Q: The target is a DUF1842 domain-containing protein from Burkholderiales: MSSTELNAVEHVYLIAGNLGLPGAPILNLALFYNPDDGTVSGEALITQSIAPPHGRVVIRPVSGPVHGLGIGGATRVFSLSGEYVVSVPPPAIGSYLAKFDATFVTDNNWSGHGSFSYDQQKIDNVPIKKRG

The starting binder is a nanobody: QVQLVESGGGLVQPGGSLRLSCAASGFTFRGTWMNWVRQPPGKGLEWVSDIYSPYFPGTYVDSVEGRFTIIRDNDKKMVYLQMTSLKTEDTAVYYCAKDKGINGGPSFDHEGQGTQVTVSS

Computed backbone of the complex, before any changes:
Amino acid sequence: MSSTELNAVEHVYLIAGNLGLPGAPILNLALFYNPDDGTVSGEALITQSIAPPHGRVVIRPVSGPVHGLGIGGATRVFSLSGEYVVSVPPPAIGSYLAKFDATFVTDNNWSGHGSFSYDQQKIDNVPIKKRG
Amino acid sequence: QVQLVESGGGLVQPGGSLRLSCAASGFTFRGTWMNWVRQPPGKGLEWVSDIYSPYFPGTYVDSVEGRFTIIRDNDKKMVYLQMTSLKTEDTAVYYCAKDKGINGGPSFDHEGQGTQVTVSS
């Protein structure tokens, strides 16, 4: 990748979820946004605000499209998808692929609202913003 | 073979700071959860903190949250624990540990020999 392409890509670190709600799943995103092709790609980490290190889910890779829209003052709609392996608890043996999906509507600073789902859990209409 | 080597422990007064280091080798470091665990005198192991990548925040046991920061450097294969506002109850041998798996919570399969942290007046 050339240095010019690196300068066009934005590294975006986002957090989504009901941060003040005990036990709520919190979605952390580490994404590369390529405005030239309208995509995001990267990794996702879901944690729950219960005794750590409980509820850790890593989804790598995640990717999806980014669209600019002028709906109600929103300037950006993006979606993500990915899969991750879940090990079946003992005494059973094996594993399965679980799906991760997300859709968010944000302003130009990545602040807004959306939803995400993972392994039959659905988290609707939560805030998202830059982490930090 | 997997090796984890801790360093940076020592004797420090309450309110002081230390930075622990963990040098890792012998496994695919990127994509492996790394942990700090500690063993206070006469007690069992207590999980302290974990980190998956430099791009996500670490998580912490309640008693150290706000005082300790876990940091990871994938290029150098290093994990650090920056400790501030140290208390006497933080006295322990600190171990760096790697997880066996990615999802489902910690399941440590290797740890180092440990580094002693003593917090005392």

How does it sit?

A: With each chain numbered sequentially, binder Phe56 lies against target strand residues Asn28 to Ala30 and Glu43 to Leu45. Binder Asp50 and Asp99 form salt bridges with the target's Arg56, in a loop, while binder Trp33 touches target Leu45, Arg56 and Val58. All structures and binding effects here are computed, not measured, and may be mistaken.

Q: What does the first trial, F56Y with N103Q and G105P, do?

A: Phe56 covers that strand patch, Asn103 touches target Val57 and hydrogen-bonds to the backbone of target Val58 and Val85, and Gly105 grazes target Arg56. The combination is predicted to improve binding and becomes the running best. Tyr56 hydrogen-bonds to target Glu43, Gln103 keeps the Val58 bond, and Pro105 brushes target Pro53, His54 and Arg56. Binder Gly104 gains a backbone hydrogen bond to that arginine. Proline may steady the binder's loop, but no edit can take sole credit.

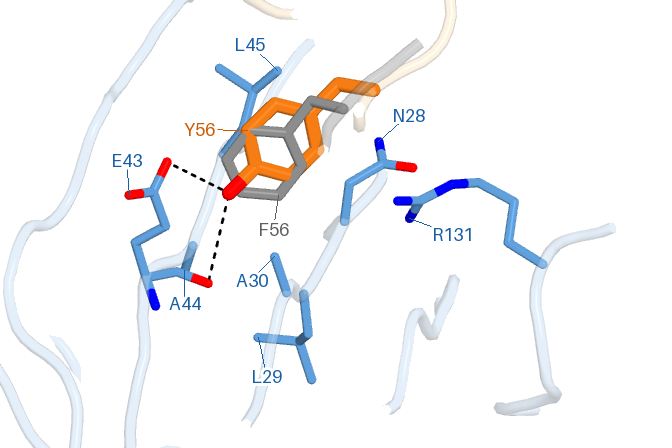
F56Y near target Asn28, Glu43 and Leu45, with the old side chain gray, the new one orange and target residues blue. The close-ups each come from a single predicted structure, whose polar contacts are dashed; only those that persist from model to model count as bonds in the text.

Q: What about D50N?

A: Asp50 pairs with target Arg56. The edit is predicted to be strongly deleterious, and no reliable pose emerges. Asparagine removes the charge, but the amide itself may suit this spot poorly; without a pose, the cause stays open.

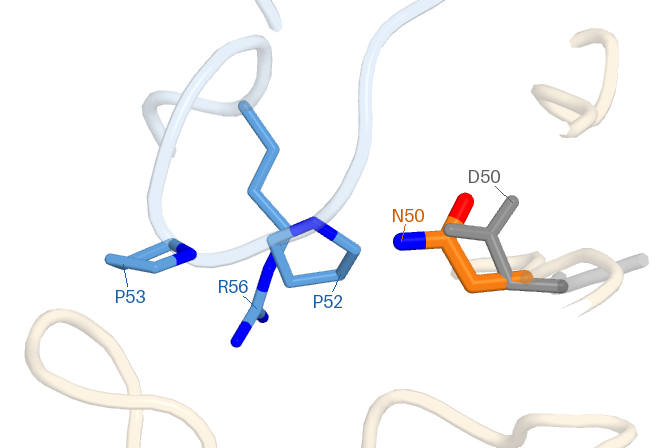
D50N beside target Pro52, Pro53 and Arg56.

Q: And Y55F?

A: Tyr55 rests against target Tyr13, and its backbone hydrogen-bonds to target Arg131. The swap is predicted to be neutral, so tyrosine stays. Phe55 keeps both interactions, suggesting that the hydroxyl adds little.

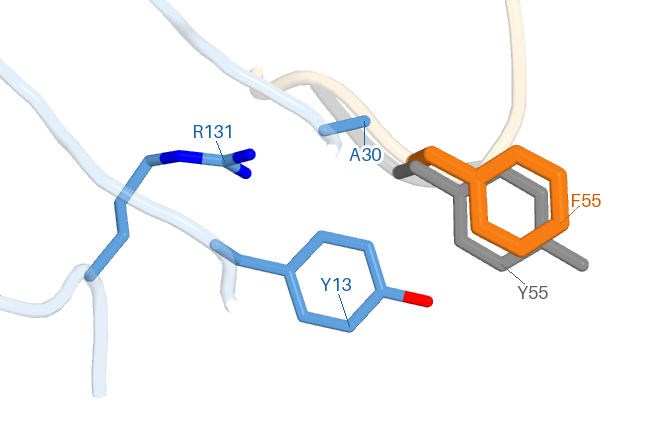
Y55F with target Tyr13, Ala30 and Arg131.

Q: How does Y56D fare?

A: Tyr56 contacts target Asn28, Ala30, Glu43 and Leu45. Aspartate ranks far worse than the running best. It retains only Leu45, probably because a short, charged side chain cannot cover the patch and may repel Glu43.

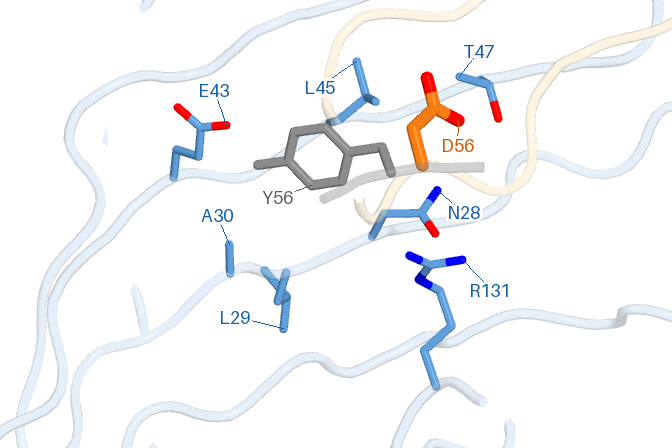
Y56D amid target Asn28, Ala30, Glu43 and Leu45.

Q: And Y56F, at the same position?

A: Tyr56 hydrogen-bonds to both the side chain and backbone of target Glu43. Removing its hydroxyl is predicted to boost binding, giving a new running best that retains Gln103 and Pro105. Phe56 gives up those bonds but regains target Leu29 and Ala44. A snug ring apparently matters more here than polar bonds, which must repay the cost of displacing water.

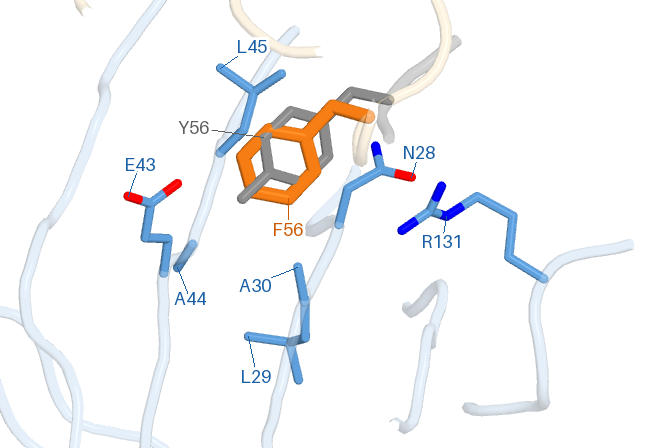
Y56F amid target Leu29, Glu43, Ala44 and Leu45.

Q: What happens with P105G?

A: Pro105 now leans on target Pro53. Glycine is predicted to diminish binding sharply. It only skims Pro53, while binder Gly104 loses its hydrogen bonds to target Arg56 and binder Ile102 leaves target Val58. Proline restricts the backbone, so it likely holds these neighbours in position.

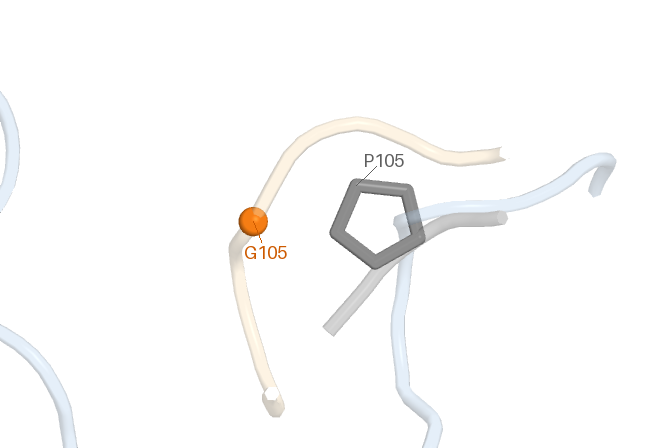
P105G, with the old binder laid onto the new pose.

Q: What does P57L do?

A: Binder Pro57 touches target Asn28 and Arg131. This variant ranks worse. Leu57 keeps only Arg131, suggesting that the compact proline ring fits better.

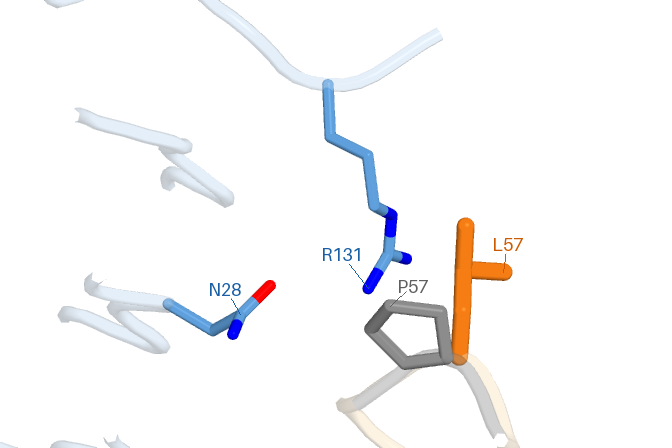
P57L near target Asn28 and Arg131.

Q: How about T59H?

A: Thr59 sits against target Thr47. Predicted binding is essentially unchanged, and threonine stays. His59 hydrogen-bonds to Thr47 and reaches target Pro53, but binder Pro105 and Pro106 lose contact with that proline. The gains and losses may cancel.

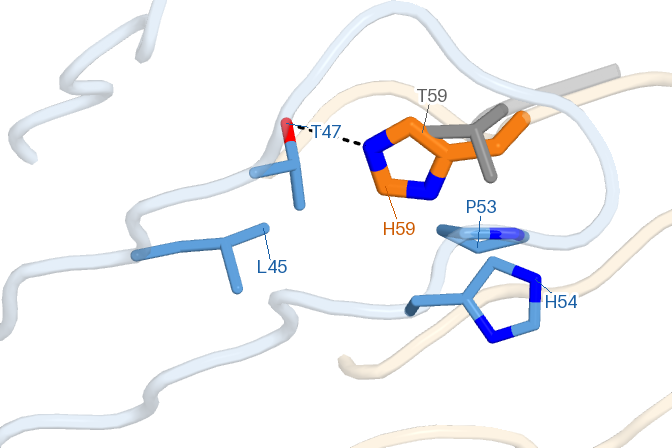
T59H with target Leu45, Thr47, Pro53 and His54.

Q: What comes of combining Y55Q, G104H and P105W?

A: Tyr55 meets target Tyr13 and Arg131, Gly104 bonds through its backbone to target Arg56, and Pro105 touches target Pro53. Together the edits are predicted to impair binding severely. Gln55 loses Tyr13, His104 moves to target Val86, and Trp105 to target Pro89 and Pro90. Binder Gln103 also loses its bond to target Val58. Added bulk may displace the loop, though the effects cannot be separated.

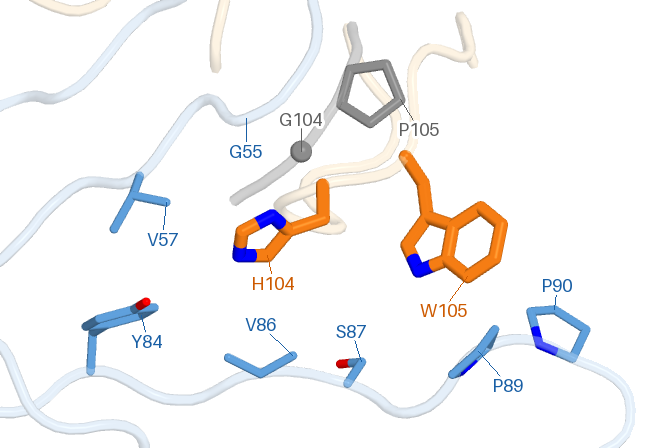
G104H and P105W near target Tyr84, Val86, Pro89 and Pro90.

Q: And F56M, P57V and I102W together?

A: Phe56 covers the strand patch, Pro57 touches target Asn28 and Arg131, and Ile102 meets target Val58. The set ranks far worse. The binder cannot be placed with confidence, so there are no new contacts to explain the result.

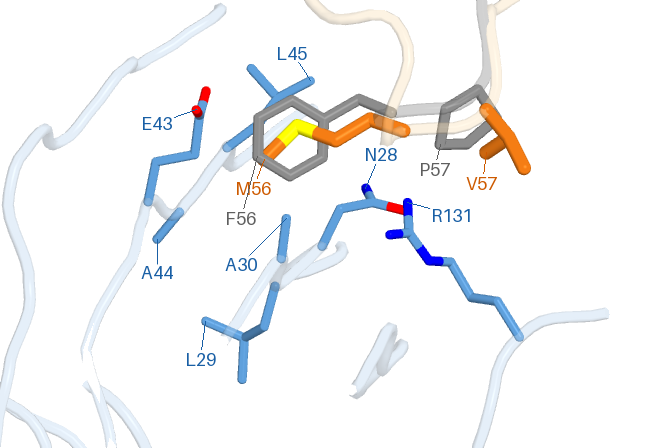
F56M and P57V with target Asn28, Leu45 and Arg131.

Q: What about G31D, D50T and D99E?

A: Gly31 just reaches target Arg60, while Asp50 and Asp99 pair with target Arg56. This trial is predicted to be highly deleterious. Asp31 gains a salt bridge to Arg60 and Glu99 keeps the one to Arg56, but Thr50 only grazes the target, and binder Pro105 leaves target Pro53. The fit around Arg56 may be disturbed, though no single edit can be blamed.

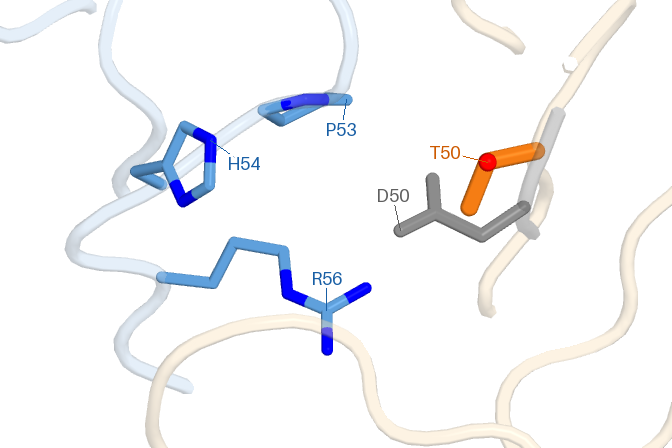
D50T beside target Pro53, His54 and Arg56.

Q: How does P57E compare with the running best?

A: Pro57 lies against target Asn28 and Arg131. Glutamate is predicted to diminish binding. It touches Arg131 without forming a salt bridge and, like leucine, loses Asn28, which again points to proline's shape.

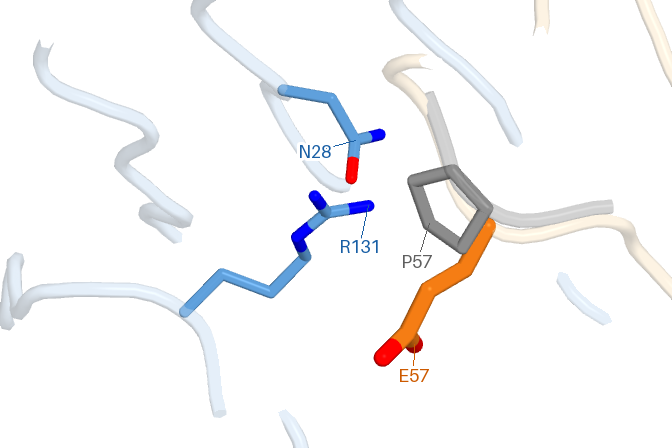
P57E near target Asn28 and Arg131.

Q: What do W33L, Y55V and G104E do?

A: Trp33 spans target Leu45, Arg56 and Val58, Tyr55 meets target Tyr13 and Arg131, and Gly104 bonds to target Arg56. The variant ranks far worse, and its pose shifts. Leu33 and Glu104 make no lasting contact, Val55 keeps only Tyr13, and binder Asp99 loses its salt bridge. Losing tryptophan's broad ring or glycine's backbone freedom could each contribute.

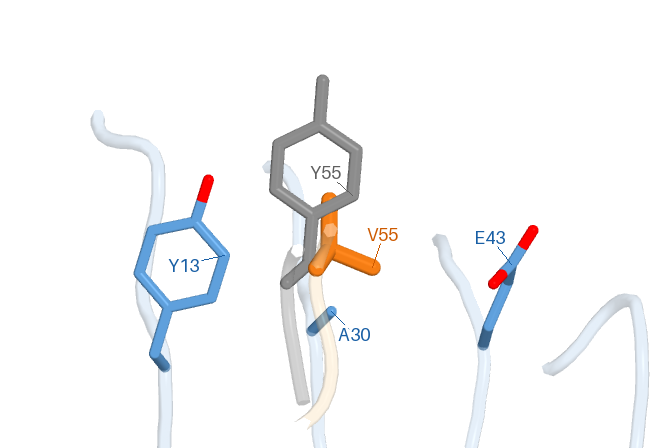
Y55V with target Tyr13, Ala30 and Glu43.

Q: And I102V with Q103N and P105I?

A: Ile102 touches target Val58, Gln103 bonds to that residue's backbone and rests on target Tyr84, and Pro105 meets target Pro53. The combination is predicted to impair binding. Val102 keeps Val58, Asn103 trades Tyr84 for a bond to target Val85's backbone, and Ile105 only brushes target Pro53 to Arg56. Lost proline rigidity would fit the P105G result, but this trial does not isolate it.

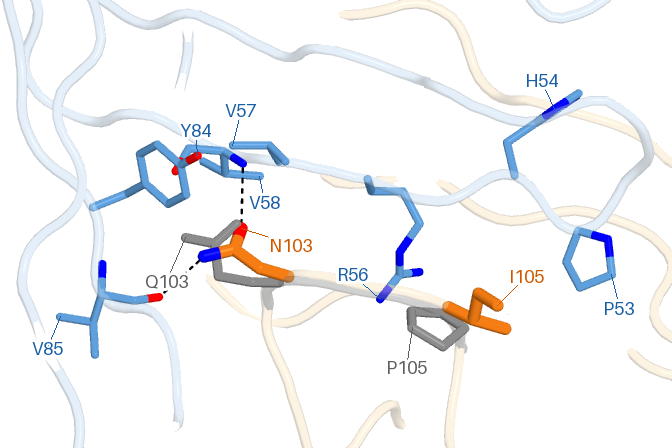
Q103N and P105I near target Pro53, Val58, Tyr84 and Val85.

Q: What happens with D50G?

A: Asp50 forms a salt bridge with target Arg56. Glycine is predicted to be neutral, leaving the running best unchanged. Gly50 has no stable contact, so that bridge appears dispensable, perhaps because binder Asp99 still pairs with the arginine. Charge loss alone therefore cannot explain D50N, and the contacts do not resolve the difference.

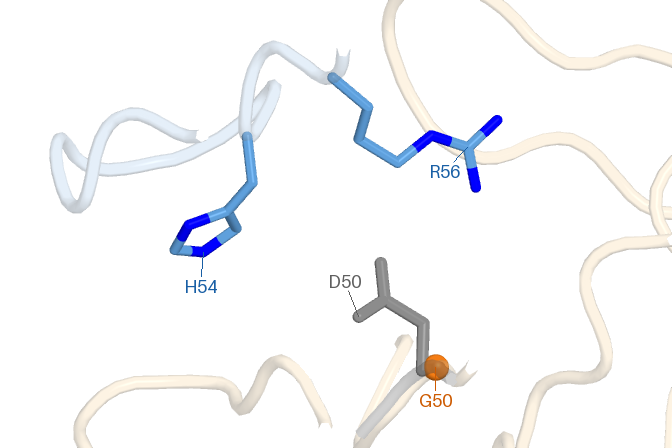
D50G beside target His54 and Arg56.

Q: Which design is best overall?

A: The one from the fifth trial, which differs from the start by N103Q and G105P. It ranks far better than the start and has a confidently predicted interface. Its sequence is: QVQLVESGGGLVQPGGSLRLSCAASGFTFRGTWMNWVRQPPGKGLEWVSDIYSPYFPGTYVDSVEGRFTIIRDNDKKMVYLQMTSLKTEDTAVYYCAKDKGIQGPPSFDHEGQGTQVTVSS

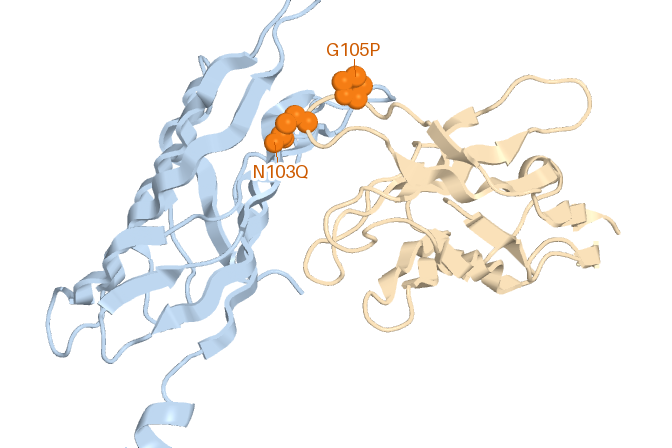
The final complex, with the target pale blue, the binder pale orange and the side chains changed by N103Q and G105P as orange spheres.

Q: What does this target want from a binder?

A: The predictions favor phenylalanine at binder position 56 to cover the target's strand patch, proline at 57, and probably an aromatic ring at 55 against target Tyr13. They also favor Pro105, which seems to align binder Ile102, Gln103 and Gly104 along target Arg56 and Val58. Binder Trp33 and Asp99 offer that arginine a broad ring and a negative charge, though neither they nor positions 102 to 104 are edited alone.

The predictions disfavor aspartate or tyrosine at binder position 56, replacing either Pro57 or Pro105, and combinations that add bulk at 102 or 104. Position 59 accepts threonine or histidine, and position 50 accepts aspartate or glycine but not asparagine. Overall, close fit and a steady loop appear to count for more than extra hydrogen bonds or salt bridges.